Mutating a 64-residue minibinder against a Pseudopedobacter acetyltransferase

Target, a GCN5-related N-acetyltransferase or possibly one domain of it: MDIQKVNNAAHPFFDEFWQVYNDSFPQEEKRNVLQQTEIFSKPEYSLDIYLEEGALKGFLAYWSFPNFIFIEHLAITKSGQGKGLGNIILSDFINEHDLPIILEIEHPKDETCVRRLRFYERVGFKNNTYRHYQPAFIKGNAPLSLTILSYPNPISEKLYLGFCKLQQEIVMNHEN

Starting binder: MTEEEREIERELRYVRRELDQVARLIEAGPRSEAQAKIYAAIFRMLFRRREELKERQRELRRRQ

Backbone model:
């Protein structure tokens, strides 16, 4: 499985990525295309796409900070589903990085959300009890209440507050 | 109207809004040659997606 970094909207696979991105997340959990273009220029941001025989199978969008990594979006295409690719991608990512990894999921309120929690738990992520709100992607929208997961351990309050500050000031800082 | 038709209409509204935004940025003048290439790539992608959605909409209407 081939891995490529996507650094801008002119990349040959950007259109296919963008289709999967829009299909995989509800409006309140994702950027519009101009916002996405803005964050490509931020040195902390990375977008890895996963290809098999020239076809997009998944992507991982993440932010690298000095003390932690934040995984913002992980998605597997319909053609890539049922093959354990999410586990492979995430396990390989964990093995290649030495920093704590933080991510957000919907609160486990229904069977789909519980399965997502179980997936991350099987990989080794730990639940955190912080009352967390993700800042909105669209200015004026309400913050989104989400569950914090982290690898390999629950994060300290100091690390959590640092994450919140960087999420507000860098991750969610858009001109558009 | 079916759920599929409603979803296509929602997607068309989003794509048209994004096309309008990008078109205005192109008309106002990109800040650099690199930015101009990026805006052009986005415009082509959105234009193609709009045409694909319109074709799907026409297909659904013919089946009715």
């Amino acid at each position: 499985m081939d891995i490529q970094k996507v650094n801008n909207a002119a990349h040959p696979f950007f259109d296919e990525f963008w289709q999967v991105y829009n299909d995989s997340f509800p409006q309140e959990e994702k950027r519009n295309v101009l916002q996405q273009t803005e964050i490509f220029s931020k040195p902390e941001y990375s977008l890895d796409i996963y290809l098999e025989e020239g076809a997009l199978k998944g992507f991982l969008a993440y932010w690298s900070f000095p003390n932690f990594i934040f995984i913002e979006h992980l998605a597997i295409t319909k053609s890539g589903q049922g093959k354990g690719l999410g586990n492979i991608i995430l396990s390989d990512f964990i093995n290649e990085h030495d920093l704590p990894i933080i991510l957000e999921i919907e609160h486990p309120k229904d069977e789909t959300c519980v399965r997502r929690l179980r997936f991350y738990e099987r990989v080794g992520f730990k639940n955190n009890t912080y009352r967390h709100y993700q800042p909105a992607f669209i200015k004026g929208n309400a913050p989104l209440s989400l569950t914090i997961l982290s690898y390999p351990n629950p994060i300290s309050e100091k690390l959590y507050l640092g994450f919140c500050k960087l999420q507000q000031e860098i991750v969610m800082n858009h001109e558009n | 109207m079916t759920e599929e038709e409603r979803e296509i209409e929602r997607e068309l509204r989003y794509v048209r809004r994004e096309l309008d935004q990008v078109a205005r940025l192109i008309e106002a003048g990109p800040r650099s040659e690199a930015q101009a290439k990026i805006y052009a790539a986005i415009f082509r992608m959105l234009f193609r997606r709009r045409e694909e959605l319109k074709e799907r909409q026409r297909e659904l209407r013919r089946r009715q």

The site on the target comprised the helical residues Phe14, Asp15, Trp18, Gln19, Asn22, Asp23, Val33, Leu34 and Thr37, and the loop residues Asn8, Ala9, Ala10, Gln27 and Asn32. The binder met it with two helices. All structures and binding outcomes here are predictions, with no experimental measurements behind them. Each candidate was made from, and compared with, the best design up to that point, called the template. Mutations always refer to the binder.

Candidate 1. It seemed that Y14Q, I38T and R49N, placed in the template, were unfavorable to predicted binding. No reliable complex emerged. The binder's Tyr14 had rested against target Gln27 and its Ile38 against Asn8, while its Arg49 only grazed Gln19 and Asn22. All the replacements were smaller and polar, but their effects could not be separated.

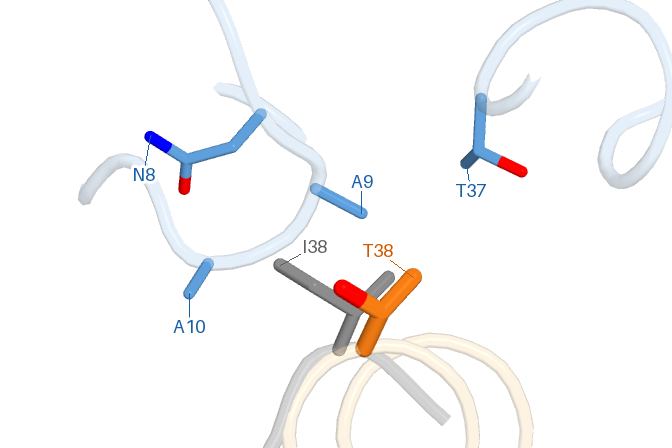
I38T beside target Asn8, Ala9, Ala10 and Thr37, with the old side chain gray, the new one orange and target residues blue. Only one of the repeated predictions is pictured each time, with dashes for its possible hydrogen bonds; the text follows the consensus of the predictions, so the two can differ.

Candidate 2. Introduced into the binder, K37A gave a compromised predicted affinity. Neither lysine nor alanine at this second-helix position kept in contact with the target, so the contacts did not explain the loss.

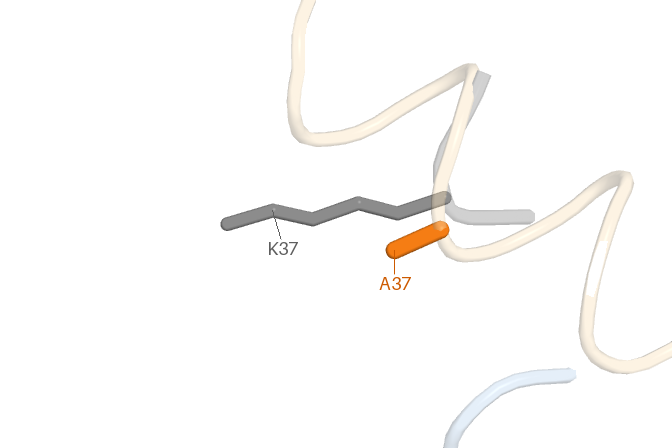
K37A, with no target residue close enough to draw.

Candidate 3. As far as modelled binding went, Y14E, L25E and L46A were strongly detrimental. The binder could no longer be placed with confidence. Its Tyr14 had lain against target Gln27, Leu25 against Leu34, and Leu46 at the edge of Val33. A carboxylate is a poor partner for leucine, which made L25E a plausible but unproven contributor.

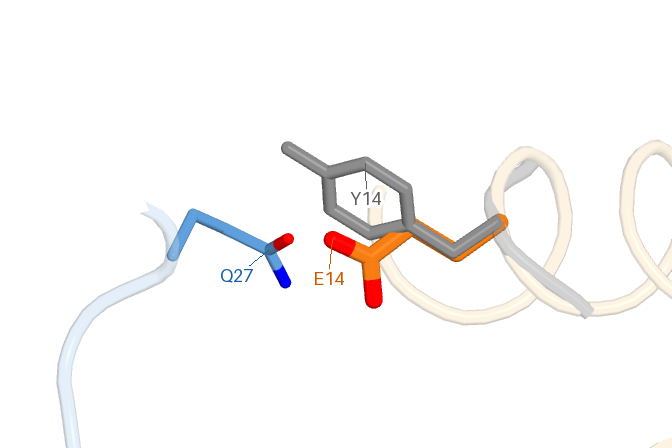
Y14E near target Gln27, with the variant laid onto the template's pose.

Candidate 4. Carrying M45T, R49Y and E52I, the modelled complex appeared far more stable than the template's. In the second helix, Thr45 kept methionine's contacts with target Asp15 and Trp18, reached target Phe14, and hydrogen-bonded to Asp15. Tyr49 settled against target Gln19 and Asn22, which arginine had only brushed, and Ile52 met Gln19 where glutamate had made no lasting contact.

In the first helix, Glu11 gained a hydrogen bond to target Gln27 and a salt bridge with Lys30, and Glu18 came against target Asn32. The binder's Ile42 lost touch with target Ala9. Fuller coverage of the target helix probably helped, though no single mutation could be credited. All three were carried into the new template.

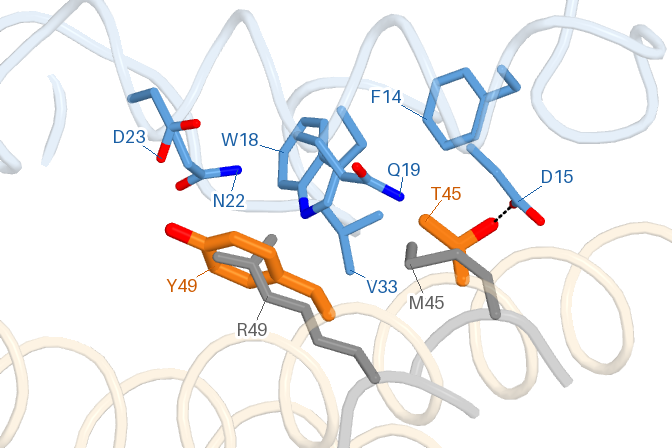
M45T and R49Y with target Phe14, Asp15, Trp18, Gln19, Asn22, Asp23 and Val33.

Candidate 5. It seemed that I38F, placed in the template, was highly unfavorable to predicted binding. Isoleucine had fitted against Asn8 in a target loop, and with phenylalanine no dependable pose was found. As this was the only mutation, the likely reading was that a large, flat ring did not fit where the branched side chain had.

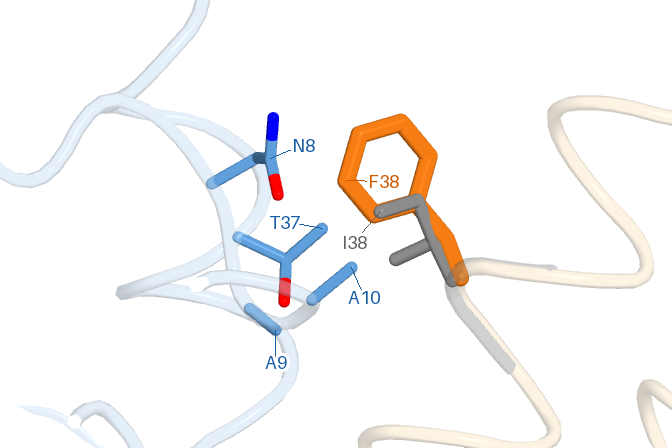
I38F near target Asn8, Ala9, Ala10 and Thr37, with the variant laid onto the template's pose.

Candidate 6. Introduced into the first helix, Y14H, Q21L and L25F gave a severely compromised predicted affinity. The binder's Tyr14 had covered target Gln27 and Asn32, and its Gln21 and Leu25 both touched target Leu34. The variant's placement was too uncertain to read. Adding hydrophobic bulk around Leu34 was evidently no guarantee of a better fit, at least alongside Y14H.

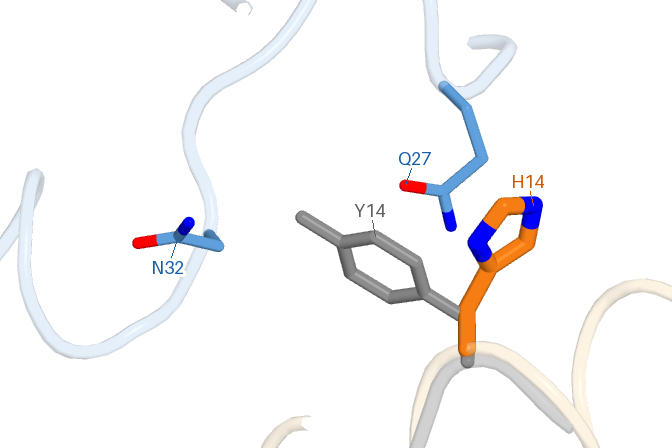
Y14H near target Gln27 and Asn32, with the variant laid onto the template's pose.

Candidate 7. For computed binding to the target, E11D, Y14F and I52A were detrimental. The binder's shorter Asp11 lost the salt bridge with target Lys30 and only skimmed Gln27. Its new Phe14 kept target Gln27 but not Asn32, and its Ala52 hardly reached Gln19. Each mutation trimmed a side chain, and the thinner contact overall may have accounted for the loss.

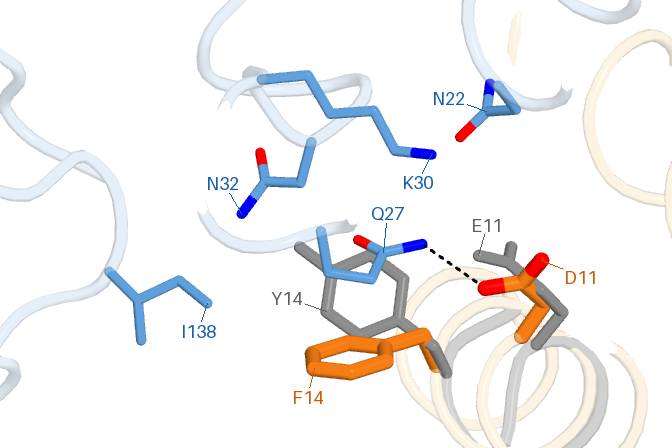
Y14F and E11D with target Asn22, Gln27, Lys30, Asn32 and Ile138.

Candidate 8. Carrying Y14Q, I38T and I42E, the predicted complex appeared much less stable than the template's, and had no well-defined arrangement. The mutations removed the binder's ring beside target Gln27 and Asn32, and its isoleucines beside Asn8 and Val33. Burying a charge against Val33 would be costly, but Y14Q and I38T had already appeared in a losing candidate, so I42E could not be singled out.

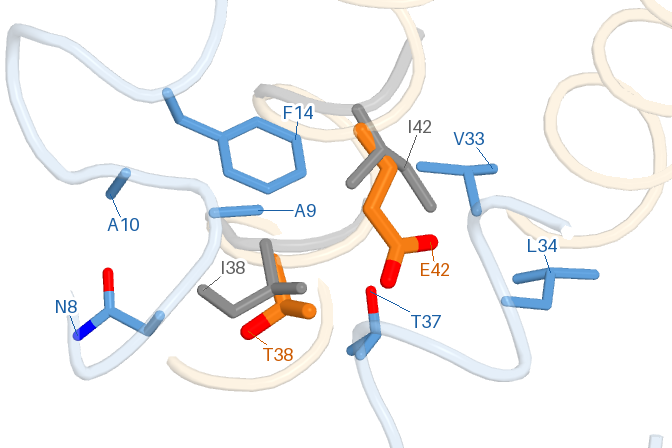
I42E and I38T near target Asn8, Ala9, Ala10, Phe14, Val33, Leu34 and Thr37, with the variant laid onto the template's pose.

Candidate 9. It seemed that L25E, A41I and R44L were highly unfavorable to the template's predicted binding. The binder adopted a different pose. Its Glu25 paired with target Arg131 where leucine had touched Leu34, and its Ile41 met Cys164 where alanine had touched Ala10. Position 44 stayed clear of the target in both designs. A charge beside Leu34 or extra bulk beside Ala10 may have disfavored the original site.

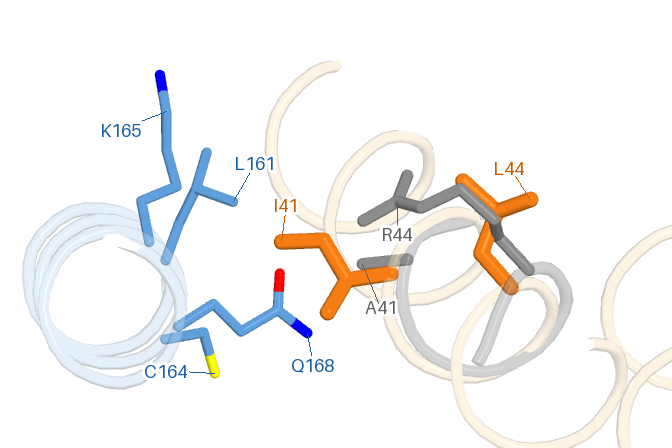
A41I and R44L near target Leu161, Cys164, Lys165 and Gln168, with the old binder laid onto the new pose.

Candidate 10. Introduced into the binder, E11Q, E18Y and L25A gave a sharply compromised computed affinity. No trustworthy pose remained. The binder's Glu11 had bonded to target Gln27 and Lys30, and its Leu25 had leaned on Leu34. Its Glu18 had lain against target Asn32 and hydrogen-bonded to the backbone of Val33. Such a bond depends on reach and angle, which a tyrosine would be unlikely to reproduce.

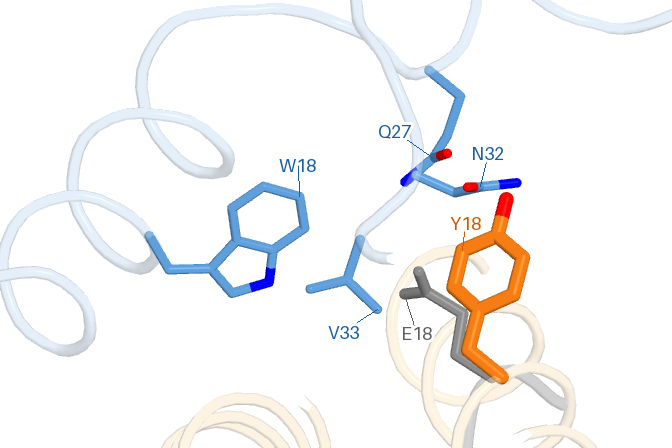
E18Y near target Trp18, Gln27, Asn32 and Val33, with the variant laid onto the template's pose.

Candidate 11. As far as predicted binding went, E11Q alone was beneficial. Glutamine gave up the hydrogen bond to target Gln27 and the salt bridge with Lys30, and only lightly touched Asn22 and Asp23. Meanwhile, the binder's Tyr49 gained a hydrogen bond to Asp23. Glu11 had sat close to that aspartate in the starting design, so relief of like-charge repulsion was a reasonable explanation. The result also pointed to E18Y or L25A as the trouble in candidate 10. E11Q joined the template.

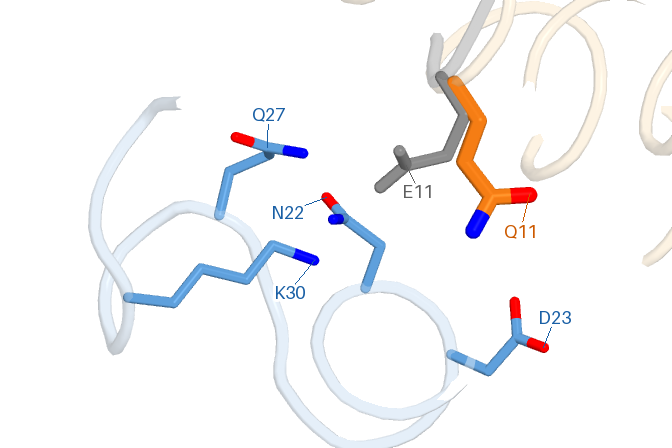
E11Q with target Asn22, Asp23, Gln27 and Lys30.

Candidate 12. Carrying Q57R, the modelled complex appeared less stable than the template's. Position 57, late in the second helix, made no persistent contact with the target as either residue, leaving no interface explanation.

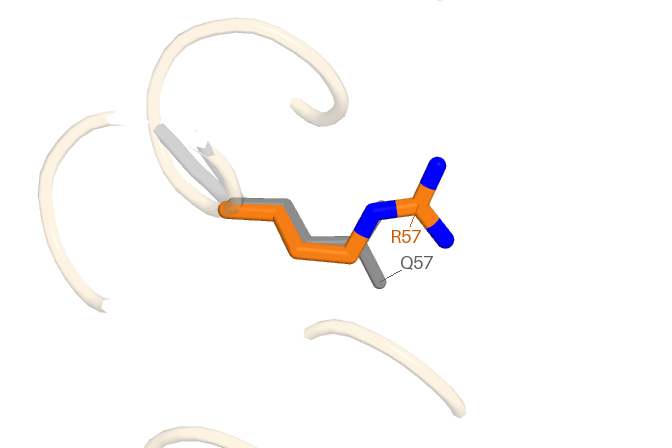
Q57R, with no target residue within drawing distance.

Candidate 13. It seemed that Y14Q, F43Y and R62A, placed in the template, were inconsequential for predicted binding. Glutamine rested against target Gln27 as tyrosine had, and binder positions 43 and 62 remained out of contact. The binder's Ile42 picked up target Ala9 and Thr37. An aromatic ring at position 14 thus looked dispensable here, which shifted suspicion toward the other mutations in candidates 1 and 8. The template was kept.

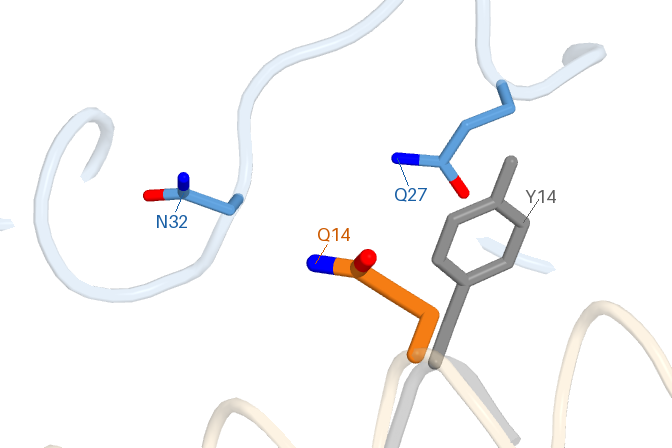
Y14Q with target Gln27 and Asn32.

Candidate 14. Introduced into the binder, Y14K, I38T and R48Q gave a greatly compromised predicted affinity. The complex could not be modelled convincingly. Besides altering the binder residues against target Gln27 and Asn8, the set removed the positive charge with which Arg48 paired with target Asp15. Every candidate containing I38T had lost ground, although that mutation was never tested alone.

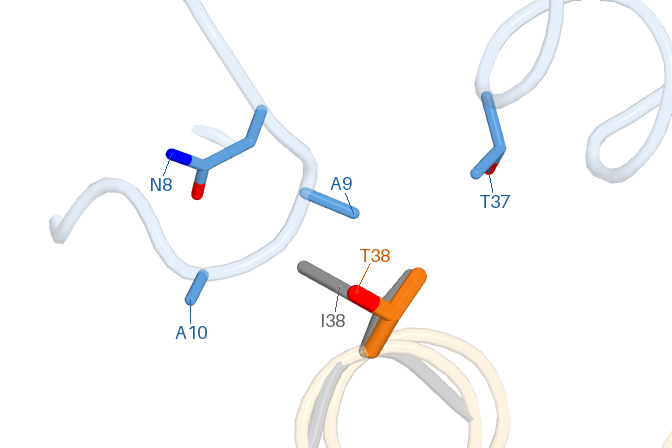
I38T near target Asn8, Ala9, Ala10 and Thr37, with the variant laid onto the template's pose.

Candidate 15. For modelled binding to the target, V15T, Q35D and L60A were beneficial. None of these positions held a contact with the target before or after. The binder's Tyr49 did gain contact with target Trp18, perhaps through a small shift of the helices, but the cause was unclear. All three mutations were carried into the template.

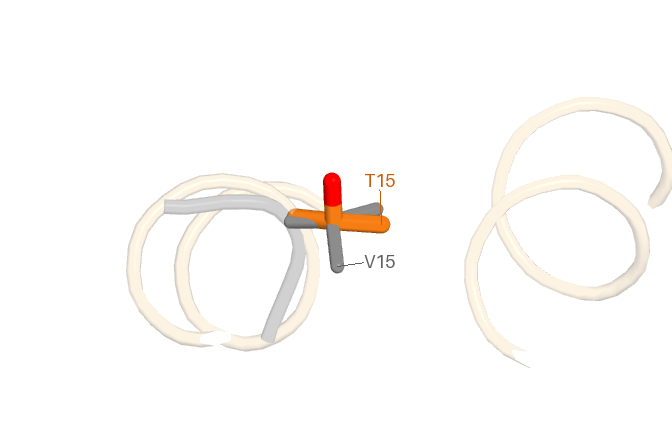
V15T, with no target residue near enough to show.

Candidate 16. Carrying E18D, A41V and I42S, the computed complex appeared far less stable than the template's. The binder's Asp18, one methylene shorter than glutamate, lost the backbone hydrogen bond to target Val33 and only grazed Asn32. Its Val41 met target Ala9 instead of Ala10, while its Ser42 still touched Val33.

The binder's Leu25 and Ile38 came away from target Leu34 and Asn8. In exchange, its Tyr39 reached Leu34, and its Arg44 bonded to Asp15 and the backbone of Ala9. These new contacts apparently did not make up for the lost ones.

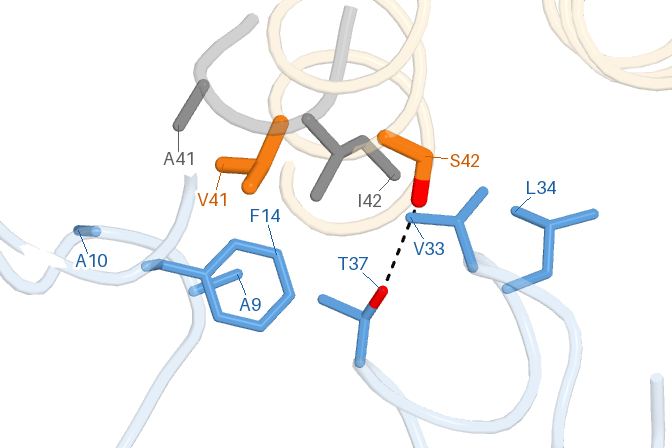
I42S and A41V with target Ala9, Ala10, Phe14, Val33, Leu34 and Thr37.

Candidate 17. It seemed that Q21E, V22I and L46A, placed in the template, were unfavorable to predicted binding. The binder's Glu21 stayed against target Leu34, and its Ile22 met that leucine more fully than valine had. Its Ala46, however, could not reach target Trp18 and Val33 as leucine did. Binder Ala41 also lost target Ala10, and Tyr49 lost Trp18. Uncovering that hydrophobic patch was a likely cost, though L46A was not isolated.

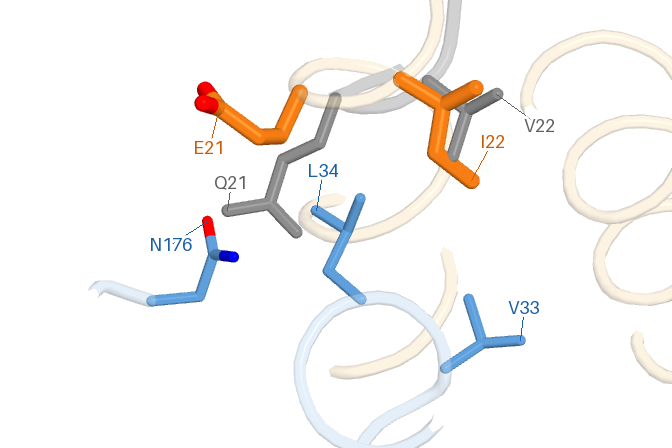
V22I and Q21E with target Val33, Leu34 and Asn176.

Candidate 18. Introduced into the binder, Y49W gave a predicted affinity that was essentially conserved. Tryptophan covered target Trp18, Gln19 and Asn22 as tyrosine had, but made no hydrogen bond to Asp23. This suggested that aromatic coverage mattered more than the hydroxyl, or that the larger ring compensated. Tyrosine was retained.

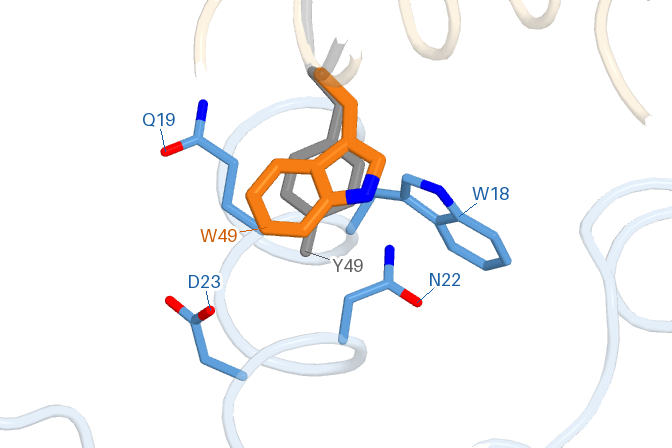
Y49W with target Trp18, Gln19, Asn22 and Asp23.

The best design overall was candidate 15, carrying E11Q, V15T, Q35D, M45T, R49Y, E52I and L60A. It was predicted to bind far better than the starting binder, through a confidently modelled interface.

Final binder: MTEEEREIERQLRYTRRELDQVARLIEAGPRSEADAKIYAAIFRTLFRYREILKERQREARRRQ

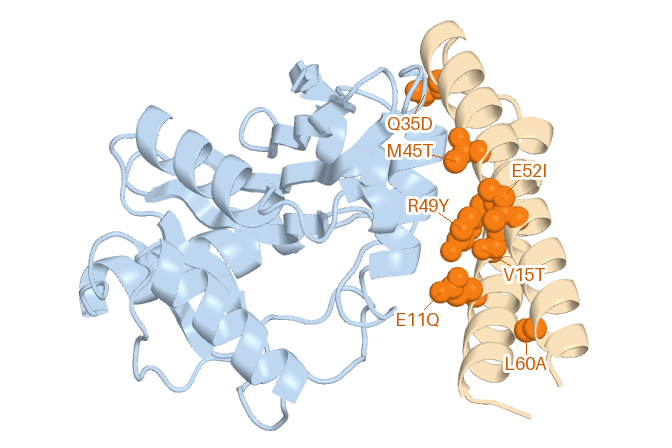
The whole final complex, with the target pale blue, the binder pale orange and side chains that differ from the start as orange spheres.

Against the target helix running from Phe14 to Asp23, the predictions favored a binder with threonine at 45 to hydrogen-bond to Asp15, leucine at 46 to cover Trp18 and Val33, and tyrosine or tryptophan at 49 to lie across Trp18, Gln19 and Asn22. Isoleucine at 52 arrived with the large gain. The binder's Arg48 and Arg56 complemented target Asp15 and Asp23, and neutral glutamine was preferred to glutamate at binder position 11, even at the price of a salt bridge.

Around target Val33 and Leu34, the predictions favored keeping the binder's Glu18 for its backbone hydrogen bond, with Gln21, Leu25 and Ile42 for close packing. Beside the target's Asn8 to Ala10 loop, they favored the binder's Ile38 and small Ala41. Binder position 14 accepted tyrosine or glutamine against target Gln27.

The clearest thing to avoid at the interface was phenylalanine at binder position 38. Threonine there, larger residues at 41, polar ones at 42, alanine at 46, and every tested replacement of the binder's Glu18, Leu25 or Arg48 also went with weaker predicted binding, though only in combinations. K37A and Q57R each lowered predicted binding without touching the target, so positions outside the interface could not be assumed free to change.